How does a small helical protein grip a surface rich in positive charge and polar groups, with no large hydrophobic side chain to hold? That is the problem posed by this site on arsenate reductase (glutaredoxin) from Fluviicola. Nothing here is measured in a lab: structures and outcomes alike are computer predictions.

Target sequence: MKTIIYHNNRCSKSREGLCILEDLGADVEIRDYLLVPPTYEELDGLLKLLKAKPLDIIRQKEEIFIEKYAGKTRTRKQWIQAMMKYPILIERPIVVRGDQAIVGRPPILIKELLDKK

Starting minibinder, 69 residues: SRRALYRLRVANLRDYIAFLEEARNDPEERAELRELAEQSYALMLAVAGEGEEEEADRLMREARRKDRQ

A model of the two together, with the target as the first chain:
């Protein structure tokens, strides 16, 4: 079963998550979402698997969030579009396995996902 | 502060007015914008000071007019 990790190599939690997947022998696909931003449909599907609202996976401490979005309320569509425009806003790592997804923070949650089979 | 909070909600309501025009062919998006506009209006009224209720009412009338377009 293929496991997808939305990965940022400059993020220690993301690197730790990838290491956990590799150590457990998962069939890993790395999604470099900063290089190739997710599409609307990709983010919409991801949020549904996570059972999350967009703001649950937006890194609200980022300078660009504070500059452009702090104090504002937006529609679900608009928040998804914000993550497409500024992929740095997307919380990482996100791990997808079959019909399940989690935010790997803390990274131990990734091991728990794989243990569920 | 109360005044800063009021001004933030004015900015939000002005945004929704503009977004309603952009979303005129998207009924689900318009429904969300309408709800956000009503929430901002209620919060503006909750903290409104002297003269600010009239401003809030004027903006909300504009939003409702744009929503009908």

The target presents a loop (Gly71, Lys72, Thr73, Arg74, Thr75) that runs into a helix (Arg76, Lys77, Gln78). The binder meets it with its first two helices and the loop between them. In each round a script makes substitutions in the running best, and the variant is compared with that design.

Round 1. What does Asp26Pro, in the binder's connecting loop, do?

Result: Predicted affinity falls sharply. Asp26 forms a salt bridge with target Lys77, whereas the variant cannot be placed reliably on the target. Proline removes the charge and restricts the backbone, and either could be responsible.

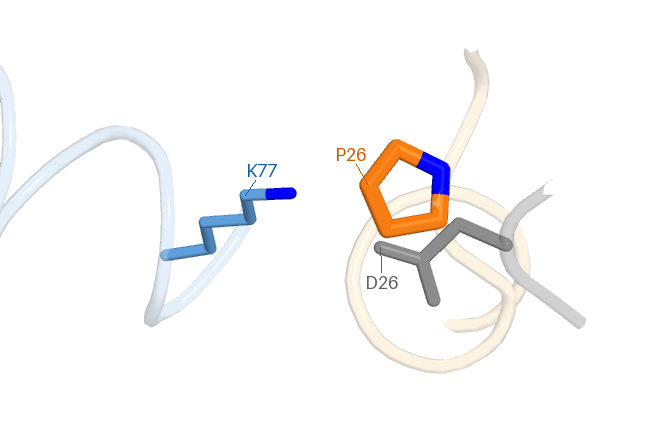
Asp26Pro overlaid on the earlier pose, with the old side chain gray, the new one orange and target Lys77 blue. Here and below, any dashes link polar atoms that lie close in one sampled model; only those that persist from model to model count as bonds in the text.

Round 2. What follows from Val10Ala and Ala18Glu in binder helix 1, with Ser40Thr and Ala42Arg in helix 2?

Result: Computed binding goes up, and all four substitutions enter the running best. None of these positions touches the target steadily, before or after. Elsewhere, binder Asn12 gains a hydrogen bond to target Arg74, while binder Tyr16 loses one to the side chain of target Thr73. The benefit seems indirect, and no single substitution can be credited.

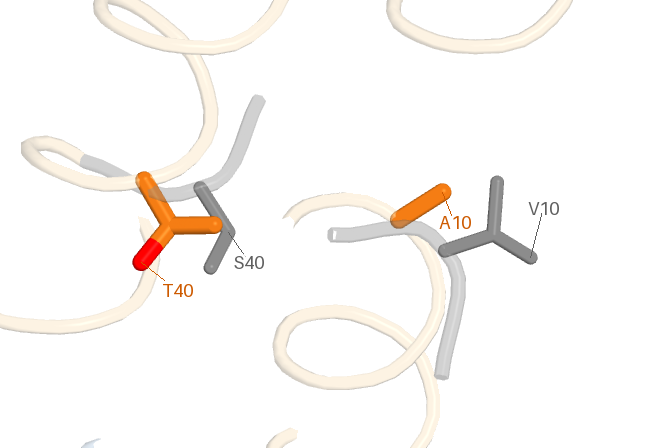
Val10Ala and Ser40Thr, with no target residue near enough to draw.

Round 3. Does Leu33Ile, in helix 2, make a difference?

Result: The variant is a much poorer predicted binder. Leu33 rests against target Thr75, which isoleucine only grazes. Branching nearer the backbone may spoil the fit, and the return of binder Tyr16's hydrogen bond to target Thr73 does not compensate.

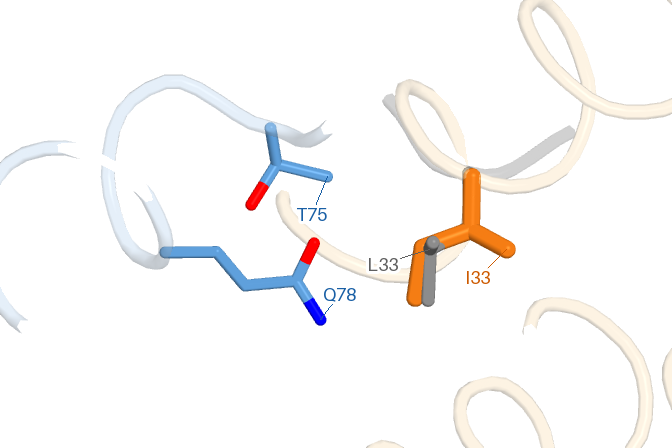
Leu33Ile beside target Thr75 and Gln78.

Round 4. How do Tyr16Leu, Glu29Leu, Leu33Ile and Glu50Ile fare together?

Result: They are predicted to destabilize the complex greatly, leaving no dependable pose. Leucines cannot make the hydrogen bonds from binder Tyr16 to the target's Thr73 backbone or from binder Glu29 to target Thr75. Glu50, in a binder loop, has no steady contact. Leu33Ile is already costly alone, so the others need not all be harmful.

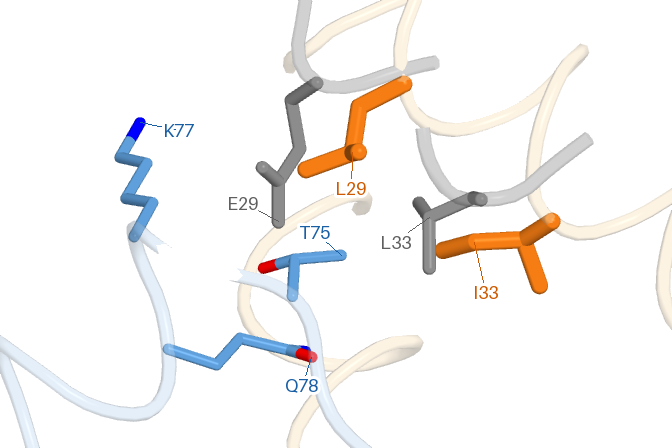
Glu29Leu and Leu33Ile overlaid on the earlier pose near target Thr75, Lys77 and Gln78.

Round 5. What is the effect of Leu36Gly in helix 2?

Result: Computed binding goes down steeply. Leu36 lies against target Arg74 and Thr75, and with glycine the binder's placement becomes uncertain. Losing the side chain probably leaves a gap, and glycine may also loosen the helix.

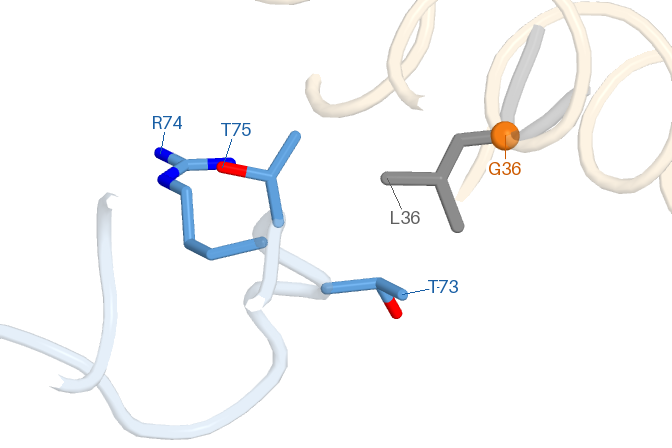
Leu36Gly overlaid on the earlier pose near target Thr73, Arg74 and Thr75.

Round 6. What happens with Leu8Gln, Tyr16His, Glu29Gln and Glu32His?

Result: Predicted affinity decreases greatly, and no clear binding arrangement emerges. Beforehand, binder Leu8 and Tyr16 touch target Gly71 and Thr73 respectively, while binder Glu29 and Glu32 hydrogen-bond to target Thr75 and the Arg76 backbone. Removing two acids beside a basic site is a plausible cause, though the four effects cannot be separated.

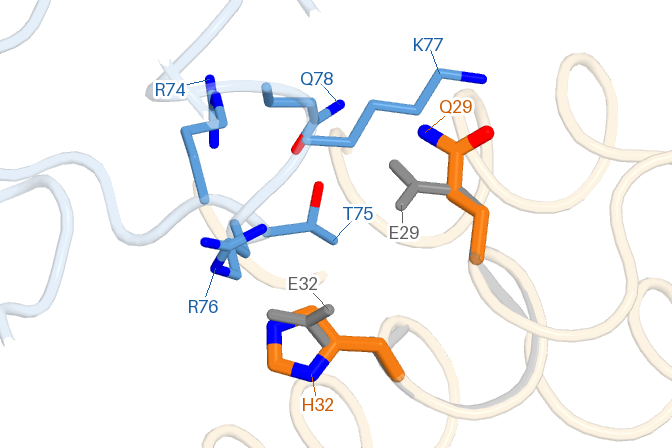
Glu32His and Glu29Gln overlaid on the earlier pose along target Arg74 to Gln78.

Round 7. How does the design respond to Phe19Ser in helix 1?

Result: It becomes a far poorer predicted binder. The Phe19 ring lies against target Arg74 and Gln78, while the serine variant has no trustworthy pose. Serine is probably too small and polar to cover the carbon stems of those side chains.

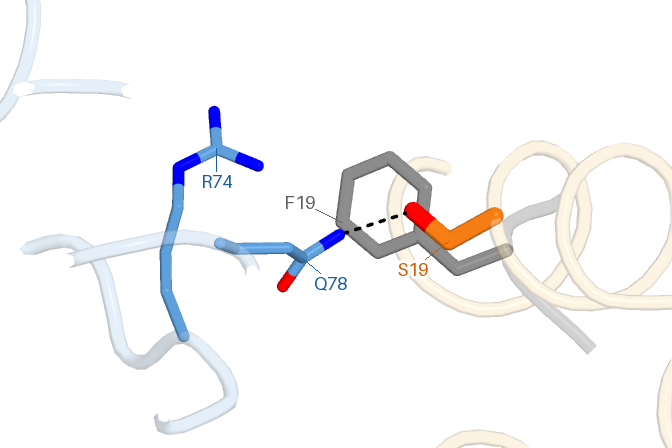
Phe19Ser beside target Arg74 and Gln78.

Round 8. What about the nonpolar substitution Phe19Val?

Result: Predicted affinity falls a long way. The ring's contacts with target Arg74 and Gln78 give way to an uncertain placement. Hydrophobicity alone appears insufficient, perhaps because valine lacks the ring's reach and flat face.

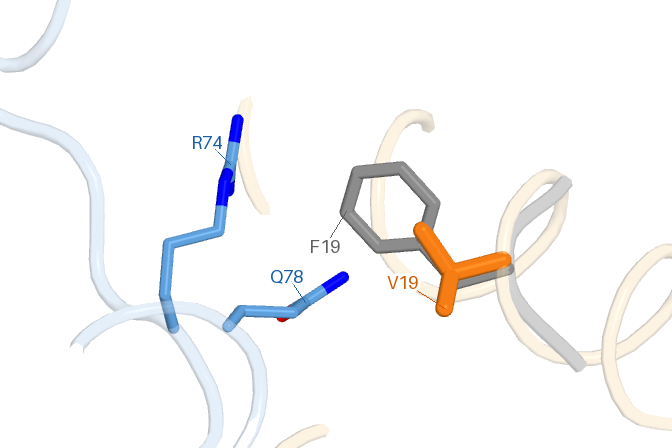
Phe19Val overlaid on the earlier pose near target Arg74 and Gln78.

Round 9. And the acidic substitution Phe19Glu?

Result: A large destabilization of the complex is predicted. Glutamate could in principle pair with target Arg74, but no reliable pose supports that. Opposite charge seems a poor replacement for the ring's packing.

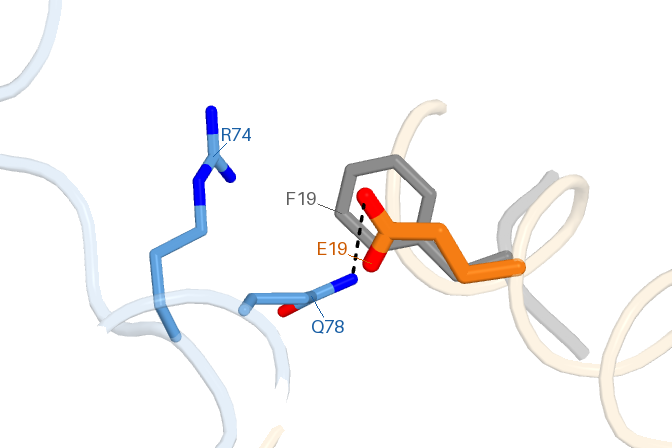
Phe19Glu beside target Arg74 and Gln78.

Round 10. What comes of combining Asn12Arg, Asp15Glu, Phe19Met and Glu29Ser?

Result: Computed binding goes far down, and the new contacts are unresolved. In the running best, binder Asn12 hydrogen-bonds to target Arg74 and the backbone of Gly71 and Thr73, and binder Asp15 forms a salt bridge with that same arginine. A new arginine may be repelled here, but the lengthened acid and the loss of binder Phe19 and Glu29 could matter as much.

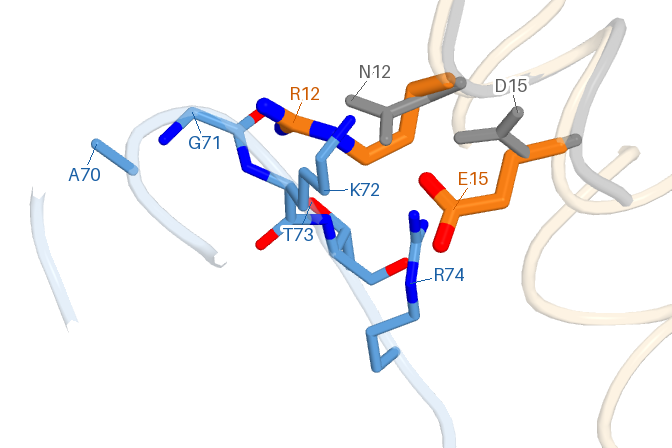
Asn12Arg and Asp15Glu overlaid on the earlier pose along target Ala70 to Arg74.

Round 11. Where do Leu8Pro, Phe19Trp, Glu29Lys and Glu32Asp lead?

Result: Predicted affinity decreases sharply, with no convincing pose. Proline may disrupt helix 1, tryptophan may crowd target Arg74 and Gln78, lysine may repel target Lys77, and aspartate may fall short of the target's Arg76 backbone. None is tested alone.

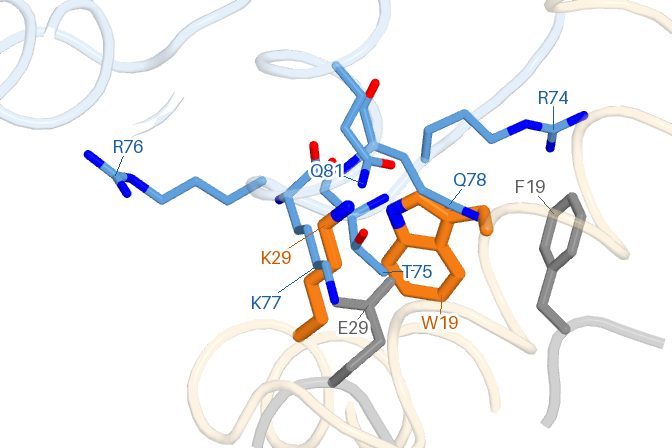
Phe19Trp and Glu29Lys overlaid on the earlier pose near target Arg74 to Gln78 and Gln81.

Round 12. What does Asn12Tyr do in helix 1?

Result: It is predicted to destabilize the complex severely. Asparagine's compact amide bonds to target Gly71, Thr73 and Arg74, whereas the tyrosine variant finds no settled position. The ring is probably too bulky to sit so near the loop's backbone.

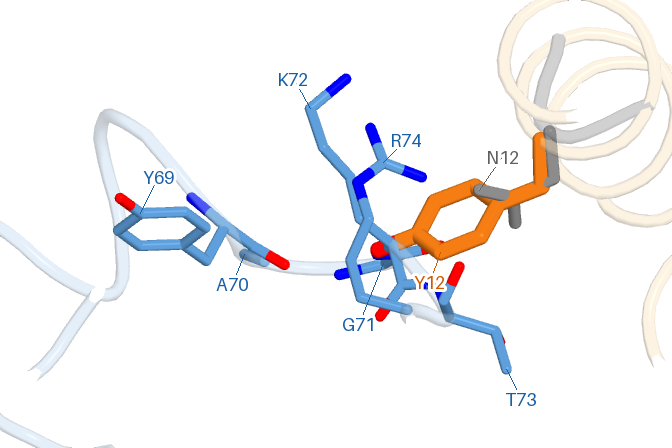
Asn12Tyr overlaid on the earlier pose along target Tyr69 to Arg74.

Round 13. What does Tyr16Leu do, one turn further along?

Result: Predicted affinity rises, and Leu16 joins the running best. Tyrosine presses against target Thr73 and hydrogen-bonds to its backbone, while leucine hardly reaches it. Binder Asn12 and Leu36 now pack against that threonine, and Asn12 bonds to its side chain. Target Arg74 loses its hydrogen bond with binder Asn12 and its packing with binder Asp15 and Leu36. The smaller residue may let its neighbors settle around the threonine. This substitution is also part of round 4, so a group's outcome can hide a useful member.

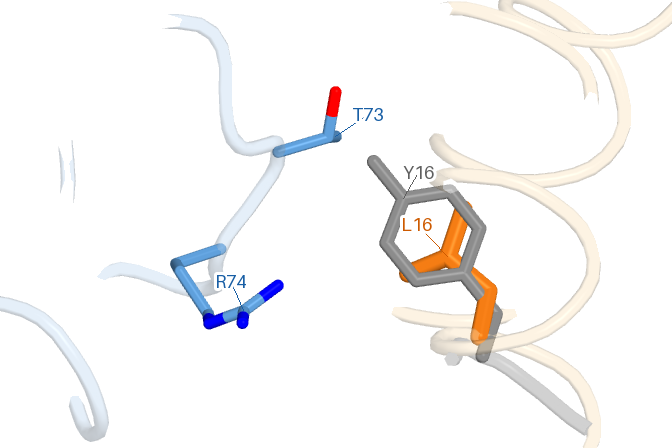
Tyr16Leu beside target Thr73 and Arg74.

Round 14. How do Asn12Asp, Phe19Arg, Glu29Ile and Leu36Ile act together?

Result: Computed binding goes down heavily, and the pose is in doubt. Aspartate lacks the hydrogen-bond donor that Asn12 offers the target loop, arginine puts positive charge beside target Arg74, and Ile29 cannot hydrogen-bond to target Thr75. Ile36 may also fit differently against target Thr73 and Thr75. Any of these could contribute.

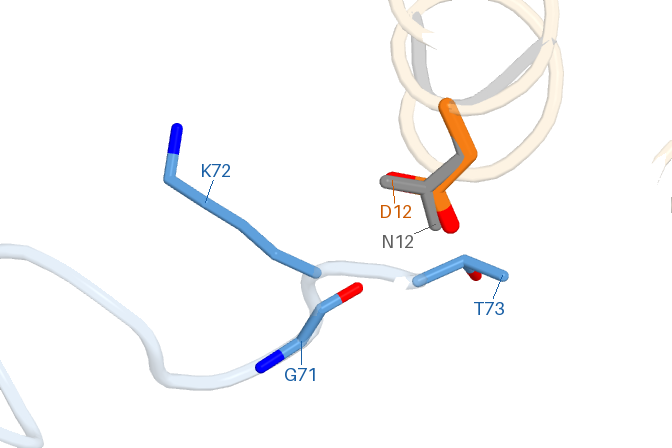
Asn12Asp overlaid on the earlier pose near target Gly71, Lys72 and Thr73.

Round 15. How does Leu33Ile behave now that the binder carries Leu16?

Result: Predicted affinity falls, plainly but less than in round 3. Isoleucine keeps leucine's contact with target Thr75, binder Leu16 gains packing against target Thr73, and binder Glu29 gains a salt bridge with target Lys77. These contacts do not explain the loss.

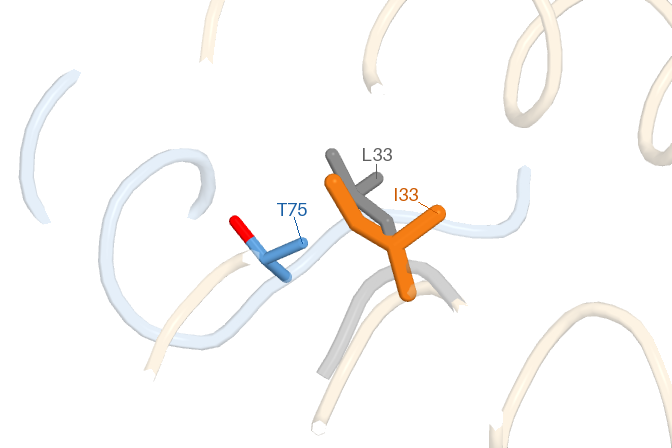
Leu33Ile beside target Thr75.

Round 16. What is the combined effect of Asn12Met, Leu16Ile, Glu29Asp and Glu32Leu?

Result: The variant is a far poorer predicted binder and cannot be positioned with confidence. Met12 and Leu32 lack the polar groups that bond to the target backbone at Gly71, Thr73 and Arg76. Asp29 may be too short to reach target Thr75, and Ile16 may suit the helix less than leucine. Their separate shares are unknown.

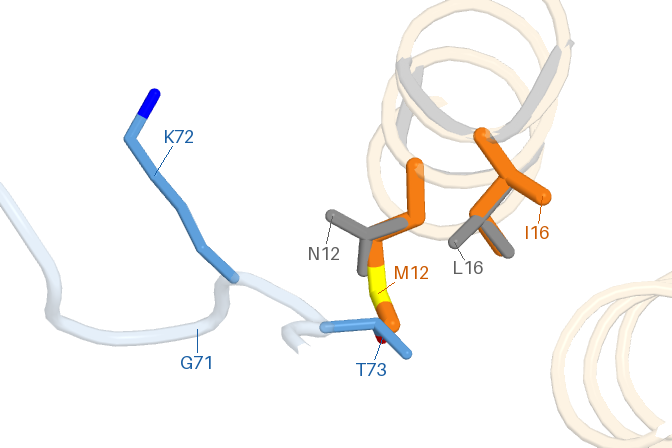
Asn12Met and Leu16Ile overlaid on the earlier pose near target Gly71, Lys72 and Thr73.

The best design overall comes from round 13 and carries Val10Ala, Tyr16Leu, Ala18Glu, Ser40Thr and Ala42Arg. It is a far better predicted binder than the starting design, with a confidently modelled interface.

Final sequence: SRRALYRLRAANLRDLIEFLEEARNDPEERAELRELAEQTYRLMLAVAGEGEEEEADRLMREARRKDRQ

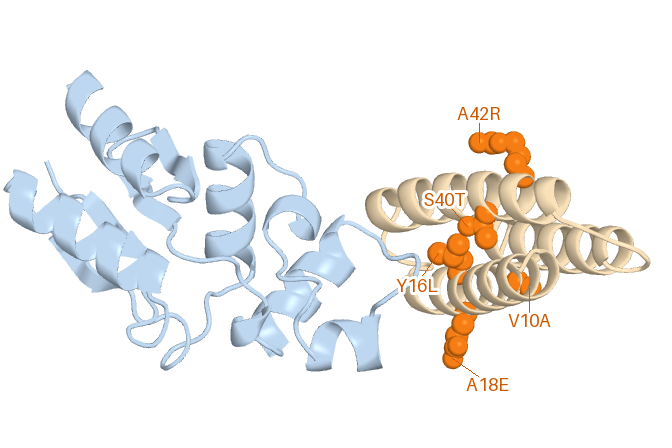
The final complex, with the target pale blue, the binder pale orange and side chains that differ from the start as orange spheres.

Against this target, the predictions favor a binder that combines backbone hydrogen bonds, acidic side chains and closely fitted nonpolar ones. Binder Asn12 supplies a small amide for the target loop at Gly71 to Thr73. Binder Asp15 and Asp26 pair with target Arg74 and Lys77, while binder Glu29 and Glu32 bond to target Thr75 and the Arg76 backbone. Of these acids, only Asp26 is tested alone.

For packing, the predictions favor phenylalanine at binder position 19 against target Arg74 and Gln78, and leucines at binder positions 33 and 36 around target Thr75. At binder position 16 they prefer leucine to tyrosine, despite its lighter contact. They disfavor tyrosine at 12, serine, valine or glutamate at 19, proline at 26, glycine at 36, and even so modest a change as isoleucine at 33.